# Fitting an antibody Fv to a YbjN domain-containing protein

A tryptophan sits in a loop of the target, with acidic residues close on either side. Around it lie a β-sheet face and a helix bearing aromatic side chains. This is the site on a YbjN domain-containing protein from Alphaproteobacteria, and the binder is an antibody Fv. All structures and binding effects here are computed, not measured, and may be mistaken.

Target: MRALLSDLENNNFNPLDLIEDIVVSNDWPHNRADSNTLYVEVGGEWCDYQLTLAWSNDHKLLQYTWTYNIKVPMKKYNTLYALLNKINLNISSGHFELWVDEGYLMYRNSLISFDYSSITPEKIEYILSSSLADCDKYYPTFQFLLWGDKTPSQAIEASLLETQGEA

Starting Fv: VH: QVQLVQSGAEVKKPGASVKVSCKGSGYKFTSGAVHWVRQAPGQRLEWIGEIEPLISVAKYNQKFKGRVTLTVDISASTAYMELSSLRSEDTAVYYCARPGNNRRKPLAIWGQGTLVTVSS VL: DVVMTQSPLSLPVTPGEPASISCRSSQSLQNIHGFNKLNWYLQKPGQSPQLLIYGASNRASGVPDRFSGSGSGTDFTLKISRVEAEDVGVYYCMQSLELPYTFGQGTKVEIK

Folding the sequences together gives this model.
Amino acid sequence: MRALLSDLENNNFNPLDLIEDIVVSNDWPHNRADSNTLYVEVGGEWCDYQLTLAWSNDHKLLQYTWTYNIKVPMKKYNTLYALLNKINLNISSGHFELWVDEGYLMYRNSLISFDYSSITPEKIEYILSSSLADCDKYYPTFQFLLWGDKTPSQAIEASLLETQGEA
Amino acid sequence: QVQLVQSGAEVKKPGASVKVSCKGSGYKFTSGAVHWVRQAPGQRLEWIGEIEPLISVAKYNQKFKGRVTLTVDISASTAYMELSSLRSEDTAVYYCARPGNNRRKPLAIWGQGTLVTVSS
Amino acid sequence: DVVMTQSPLSLPVTPGEPASISCRSSQSLQNIHGFNKLNWYLQKPGQSPQLLIYGASNRASGVPDRFSGSGSGTDFTLKISRVEAEDVGVYYCMQSLELPYTFGQGTKVEIK
Repeated sequence: MRALLSDLENNNFNPLDLIEDIVVSNDWPHNRADSNTLYVEVGGEWCDYQLTLAWSNDHKLLQYTWTYNIKVPMKKYNTLYALLNKINLNISSGHFELWVDEGYLMYRNSLISFDYSSITPEKIEYILSSSLADCDKYYPTFQFLLWGDKTPSQAIEASLLETQGEA
Repeated sequence: QVQLVQSGAEVKKPGASVKVSCKGSGYKFTSGAVHWVRQAPGQRLEWIGEIEPLISVAKYNQKFKGRVTLTVDISASTAYMELSSLRSEDTAVYYCARPGNNRRKPLAIWGQGTLVTVSS
Repeated sequence: DVVMTQSPLSLPVTPGEPASISCRSSQSLQNIHGFNKLNWYLQKPGQSPQLLIYGASNRASGVPDRFSGSGSGTDFTLKISRVEAEDVGVYYCMQSLELPYTFGQGTKVEIK
């Protein structure tokens, strides 16, 4: 019984179906591109984000990617790489990266699950809200680097002062 | 409630400058850009530019670059638009606007508008 | 700059009848994820513009169900299922895909 139920869950369960139900119930704009890809538009503290959810049934892996609504100037790529390394050393889950081909700044993370029943609406809401909070936390840092003429260290320092109400 | 309140109407001569203020309340002033849009009589709405209060960086419609300056005073929660070398064609209602909460709604909240009249 | 073209520019309507406004852009308004960055505003006489529809089809808060937006890419439509007296004013489409934001010419809706 348990082995058969596990086989049925593995063969038929797609967490994107669950996530789409959550998105519809929250009235968030979305685009189900195919069975393995869901795009969602989500507002944050500073900007709107593009959320990409990708399911790999072969690897039992849910990948979620937050894309900033910012196209990075090519002249800033090398200094951005230095900032990304500094930020990523200080976060405990996921990572920020540059999508070089399109020039978009992203946060990416994955959930690997052996048991599909452990993927619940509450867990999904938790991982999405916590990763969105990380994106909001570092938005000022990226803006200072890209548009505020700051070095990576200066951008981190300036964003701490601005979030504390100092300019 | 989120509000944008603008300074009062102005009458100016050609060649002068005008500075319009836009005071925000009911939200964290640094959390979104302040946009400026104008509407000349009988004409379409026209985007002038935006300023990000957090980093004090402005972006301008190229049509106005060189004549418009956008600034902010964070401590007063106020944005300013200054337009110089005024012409009669600059007679318009000038609006400030901002995105809605959670930012998916562009230009969702508007000031009441400031009429600027340029006449000799 | 993205050019936005509305039709008709003047739309006299009978109360209770439907109305439809078209907006066409000079380039696709879809971002890389397929979201259309097309918005609709109503400017009532003597008032500031107010947002009706964002992202082509999403009603802003407090906007009545009789307003609906549709379309994709370069061609968009605003529909009013039954026009009421309070719906008079000038309707604008605006693209928010890239700066500068650009508006259509406006469609003046008035009661016959």

Numbering is sequential along each chain. Binder residues are marked VH or VL, and unmarked residues belong to the target. The parent is the best design so far.

At the start, VH K28, S31 and R103 surround the tryptophan, W46. CDR-H2 rests against the helix, and CDR-L1 lies across the sheet.

## Design 1: VH T30F and VL I32L

VH T30F with VL I32L ranks about level with the parent. The phenylalanine covers W46, which threonine only grazes, and reaches E166. Leucine lies against W99 and Y104 as isoleucine does, while VL H33 loses T67. The extra aromatic surface brings no net gain, so the parent stays.

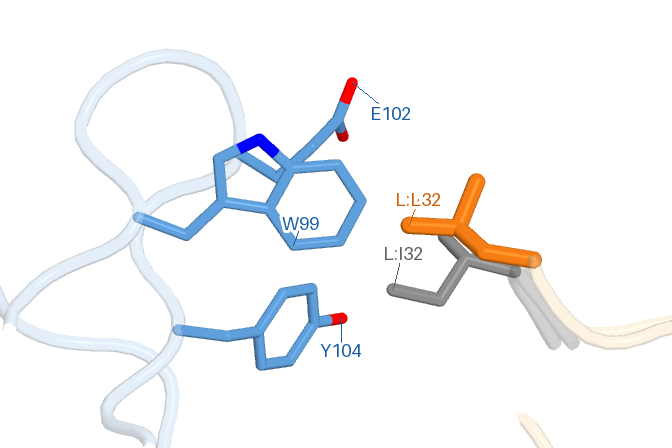
VL I32L beside target W99, E102 and Y104, with the old side chain gray, the new one orange and target residues blue. Each close-up shows one of several predicted models, with close polar atoms joined by dashes; the description keeps to bonds found in a majority of the models.

## Design 2: VH N102T/R104I

The predicted effect of VH N102T/R104I is neutral. In CDR-H3, the threonine turns a glancing contact with G43 into a hydrogen bond between backbones. Isoleucine keeps arginine's packing against P29 and E41 but gives up V42, and VH E52 gains a hydrogen bond to Y139. Neither substitution is kept.

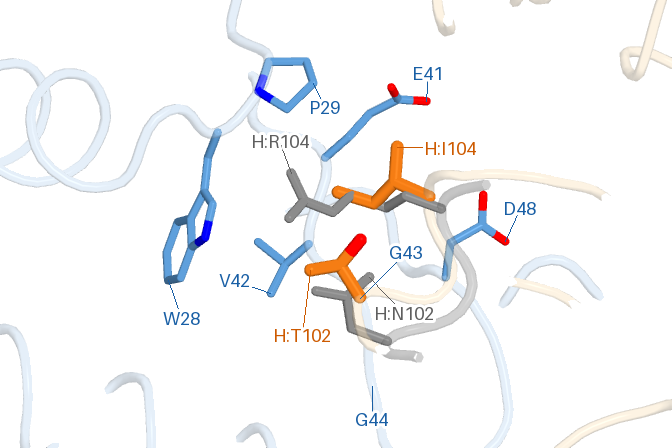
VH N102T/R104I near target P29, E41, V42 and G43.

## Design 3: VL F35K/K37S

VL F35K/K37S ranks far lower and is dropped. In the parent, VL F35 spreads over P29, H30, Y39, V40, E41 and Q50, while VL K37 forms salt bridges with E41 and D48. The new residues cannot be placed reliably. Removing both the ring and the charge pairing plausibly unseats CDR-L1, though their shares cannot be separated.

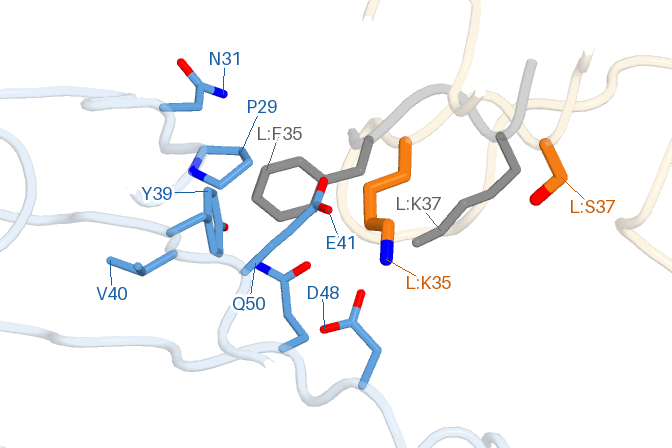
VL F35K/K37S with target P29, Y39, E41, D48 and Q50.

## Design 4: VH N102R/K105T

VH N102R/K105T has a positive predicted effect and becomes the parent. The arginine only brushes G43, much as asparagine does, and VH position 105 has no stable contact before or after. Their neighbours change instead: VH R103 leaves E45, W46 and C47 to hydrogen-bond with the backbone of N26 and D27, and VH R104 bonds to the G44 backbone. The benefit may therefore come from a rearranged CDR-H3.

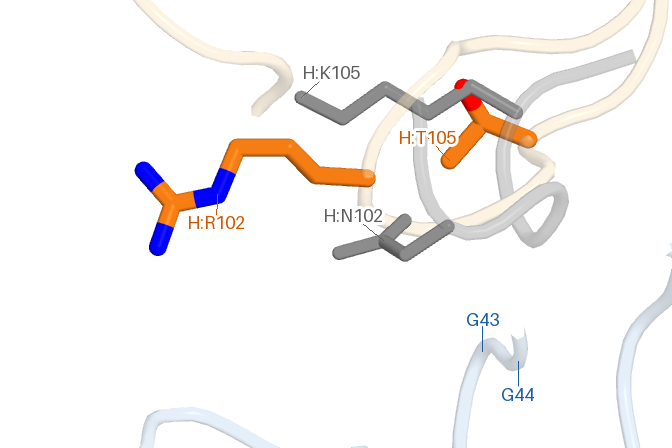
VH N102R/K105T with target G43 and G44.

## Design 5: VH R102E/R103K

VH R102E/R103K leaves the ranking about the same and is set aside. Glutamate skims G43 as arginine does, suggesting that positive charge is not essential there. Lysine keeps the bond to the D27 backbone and trades the one to N26 for a salt bridge with D27.

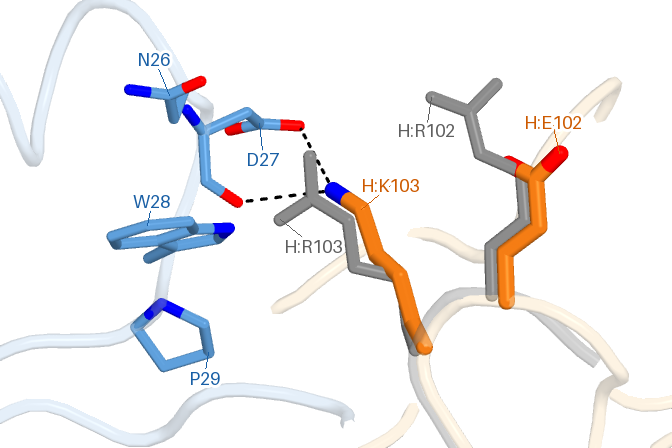
VH R102E/R103K with target N26, D27, W28 and P29.

## Design 6: VH E52Y and VL F35N

For VH E52Y with VL F35N, the predicted effect is strongly negative, and the parent stands. Asparagine offers a hydrogen bond to Q50 in place of the ring's broad packing, and nearby VL H33 loses its hold on target N31 and Y39. The tyrosine finds no lasting partner, where glutamate lightly meets Y139 and Q143. As in design 3, the missing ring is a likely cause, but it is not tested alone.

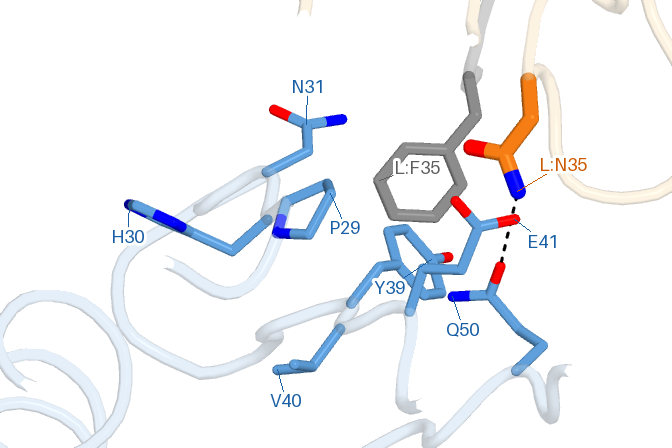
VL F35N with target P29, H30, Y39, E41 and Q50.

## Design 7: VH V57I/R102N

VH V57I/R102N ranks lower and is discarded. Isoleucine meets W147 just as valine does. With asparagine restored, VH R103 returns to E45, W46 and C47, and the backbone bonds gained in design 4 disappear. This suggests that VH position 102 influences the loop's arrangement, although the isoleucine may also carry a cost.

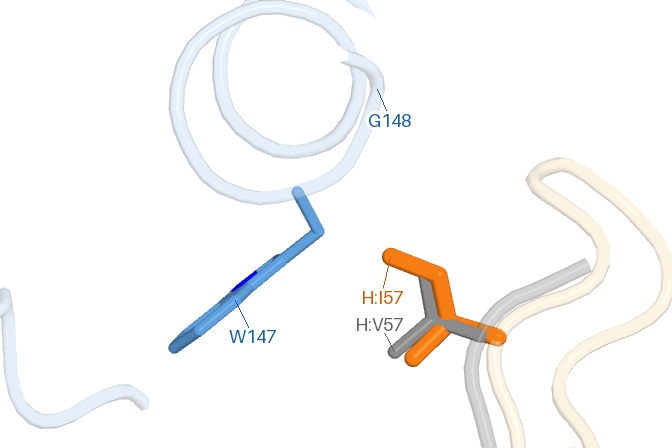
VH V57I beside target W147 and G148.

## Design 8: VH S31T and VL N58Y

Combining VH S31T with VL N58Y ranks higher, and both are carried forward. In CDR-L2, asparagine hardly reaches P29, whereas tyrosine lies against it and hydrogen-bonds to the H30 backbone. Aromatic rings pair well with proline, which may explain the gain. Threonine, which keeps serine's contact with W46, could also contribute. Elsewhere, VH K28 gains a salt bridge to E162 and VH L54 reaches Q143, while VH V57 loses W147 and VL H33 loses its bond to T52.

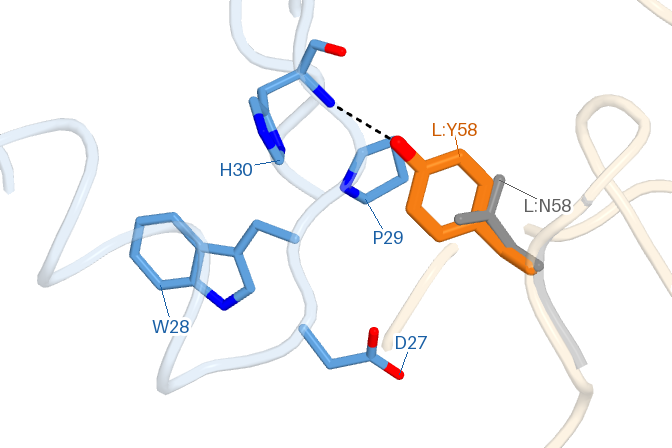
VL N58Y beside target P29 and H30.

## Design 9: VL N31R/H33Y

VL N31R/H33Y makes no clear difference to the ranking and is not retained. Where asparagine grazes E41, arginine lies along Q50 and hydrogen-bonds to N69. Tyrosine simply repeats histidine's contacts with target N31, Y39 and Q50. An added hydrogen bond need not help, since polar groups must shed water to form it.

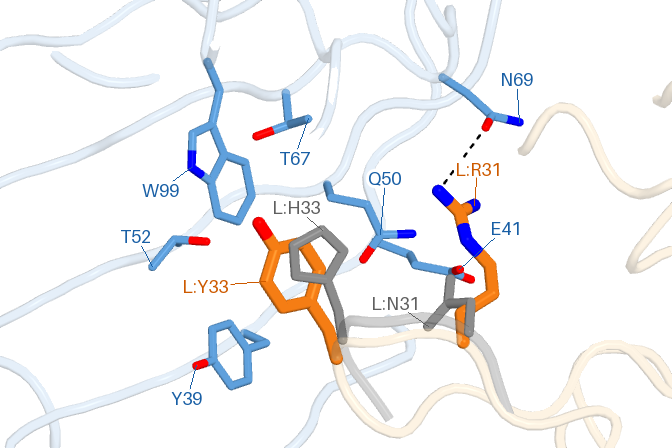
VL N31R/H33Y with target Y39, E41, Q50 and N69.

## Design 10: VH I55V and VL H33F

The predicted effect of VH I55V with VL H33F is positive, giving a new parent. Valine preserves isoleucine's contacts with Q143, F144 and W147. Phenylalanine keeps histidine's contacts and adds T67 and W99, although VH R103 loses its bonds to N26 and D27. A nonpolar ring plausibly suits this partly aromatic patch, but neither substitution is isolated.

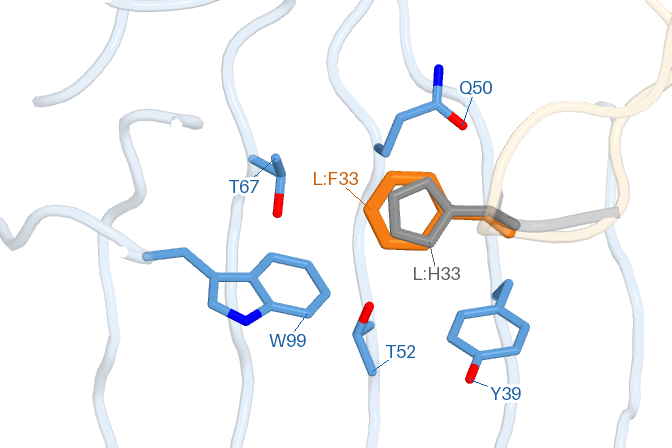
VL H33F among target Y39, Q50, T67 and W99.

## Design 11: VH T30V and VL G34D

VH T30V with VL G34D roughly ties with the parent, which stays. Valine exchanges threonine's hydrogen bond to E162 for contact with W46, and VH K28 loses its salt bridges to E162 and E166. Aspartate makes a backbone hydrogen bond to target N31, which glycine only brushes. These changes may cancel.

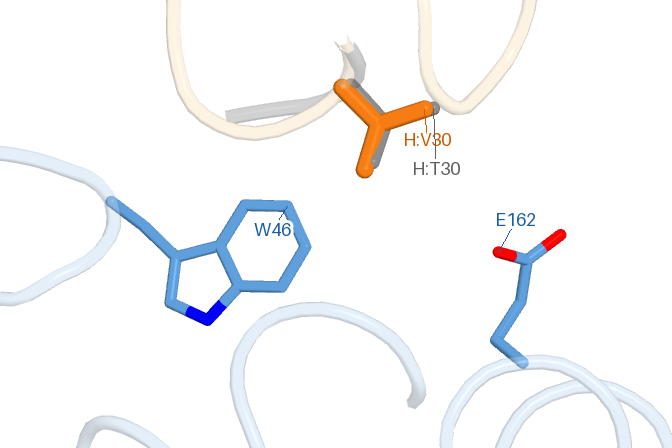
VH T30V near target W46 and E162.

## Design 12: VH K28R/T30R

With VH K28R/T30R, the predicted effect is neutral and the parent is unchanged. VH R28 pairs with E45 and E166 instead of E162 and E166, while VH R30 replaces a hydrogen bond to E162 with a salt bridge. The original lysine may already serve this acidic patch adequately.

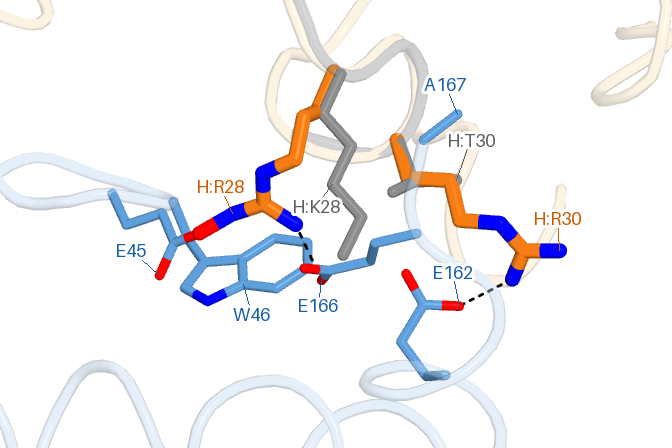
VH K28R/T30R with target E45, E162 and E166.

## Design 13: VH K28R/R104Y

VH K28R/R104Y ranks alongside the parent and is not adopted. VH R28 keeps lysine's salt bridges and adds a bond to the E162 backbone. Tyrosine loses C47 but retains the packing and backbone hydrogen bond with D48, which apparently do not require arginine.

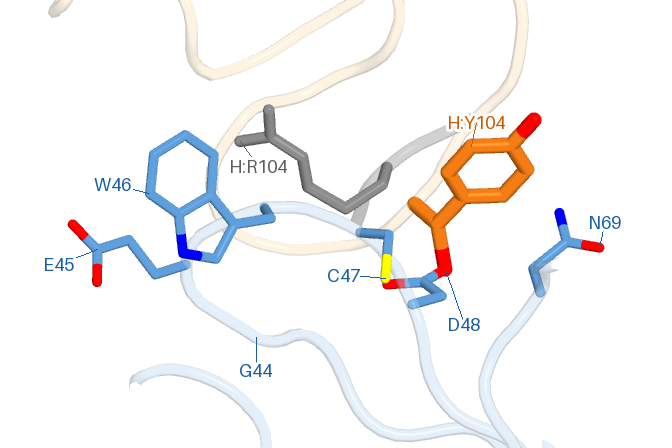
VH R104Y beside target W46, C47 and D48.

## Design 14: VH V55A and VL F35W

VH V55A with VL F35W ranks lower and is rejected. Alanine loses F144 and scarcely reaches Q143 and W147. Tryptophan covers the same residues as phenylalanine and adds a hydrogen bond to Q50. Lost packing on the helix seems the likelier cause, though the bulkier ring may also matter.

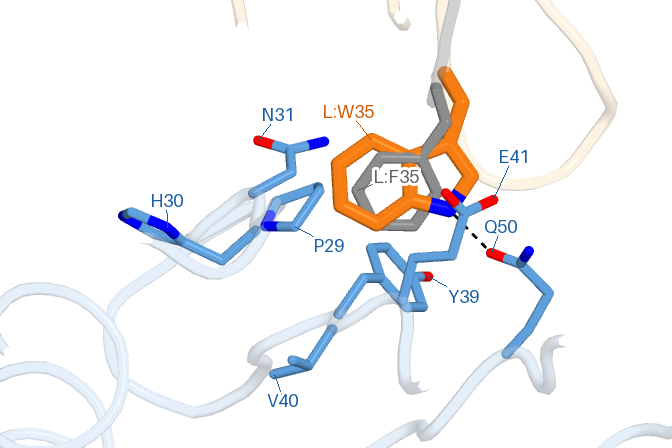
VL F35W against target P29, Y39, E41 and Q50.

## What the predictions favor

Design 10 is the best overall, ranking far above the start with a confidently predicted interface. It carries VH S31T/I55V/N102R/K105T and VL H33F/N58Y.

Final Fv: VH: QVQLVQSGAEVKKPGASVKVSCKGSGYKFTTGAVHWVRQAPGQRLEWIGEIEPLVSVAKYNQKFKGRVTLTVDISASTAYMELSSLRSEDTAVYYCARPGNRRRTPLAIWGQGTLVTVSS VL: DVVMTQSPLSLPVTPGEPASISCRSSQSLQNIFGFNKLNWYLQKPGQSPQLLIYGASYRASGVPDRFSGSGSGTDFTLKISRVEAEDVGVYYCMQSLELPYTFGQGTKVEIK

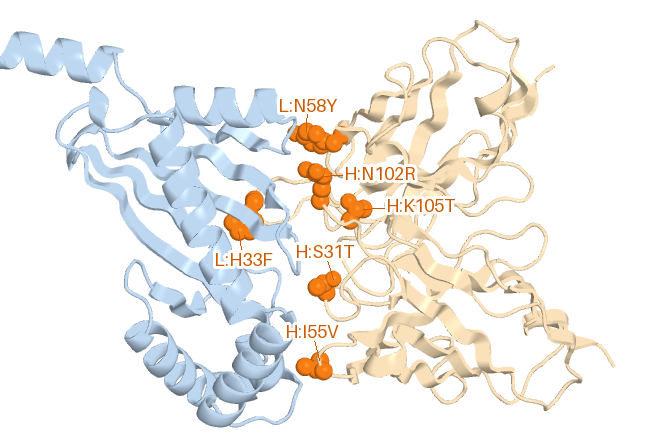
The final complex, with the target pale blue, the binder pale orange and side chains that differ from the start as orange spheres.

On and beside the sheet, the predictions favor aromatic side chains: VL F35 spanning P29 and Y39, VL F33 reaching W99, and VL Y58 against P29. VL K37 supplies a countercharge for E41. On the helix they favor aliphatic packing from VH L54, V55 and V57, with VH T31 against W46 nearby and a basic residue at VH position 28 facing E162 and E166.

CDR-H3 tolerates varied side chains, though asparagine at VH position 102 appears less favorable. Extra charge around the acidic patch brings no predicted gain. Judging from paired substitutions, the changes to avoid are a polar residue in place of VL F35, loss of VL K37, and shrinking VH position 55 to alanine.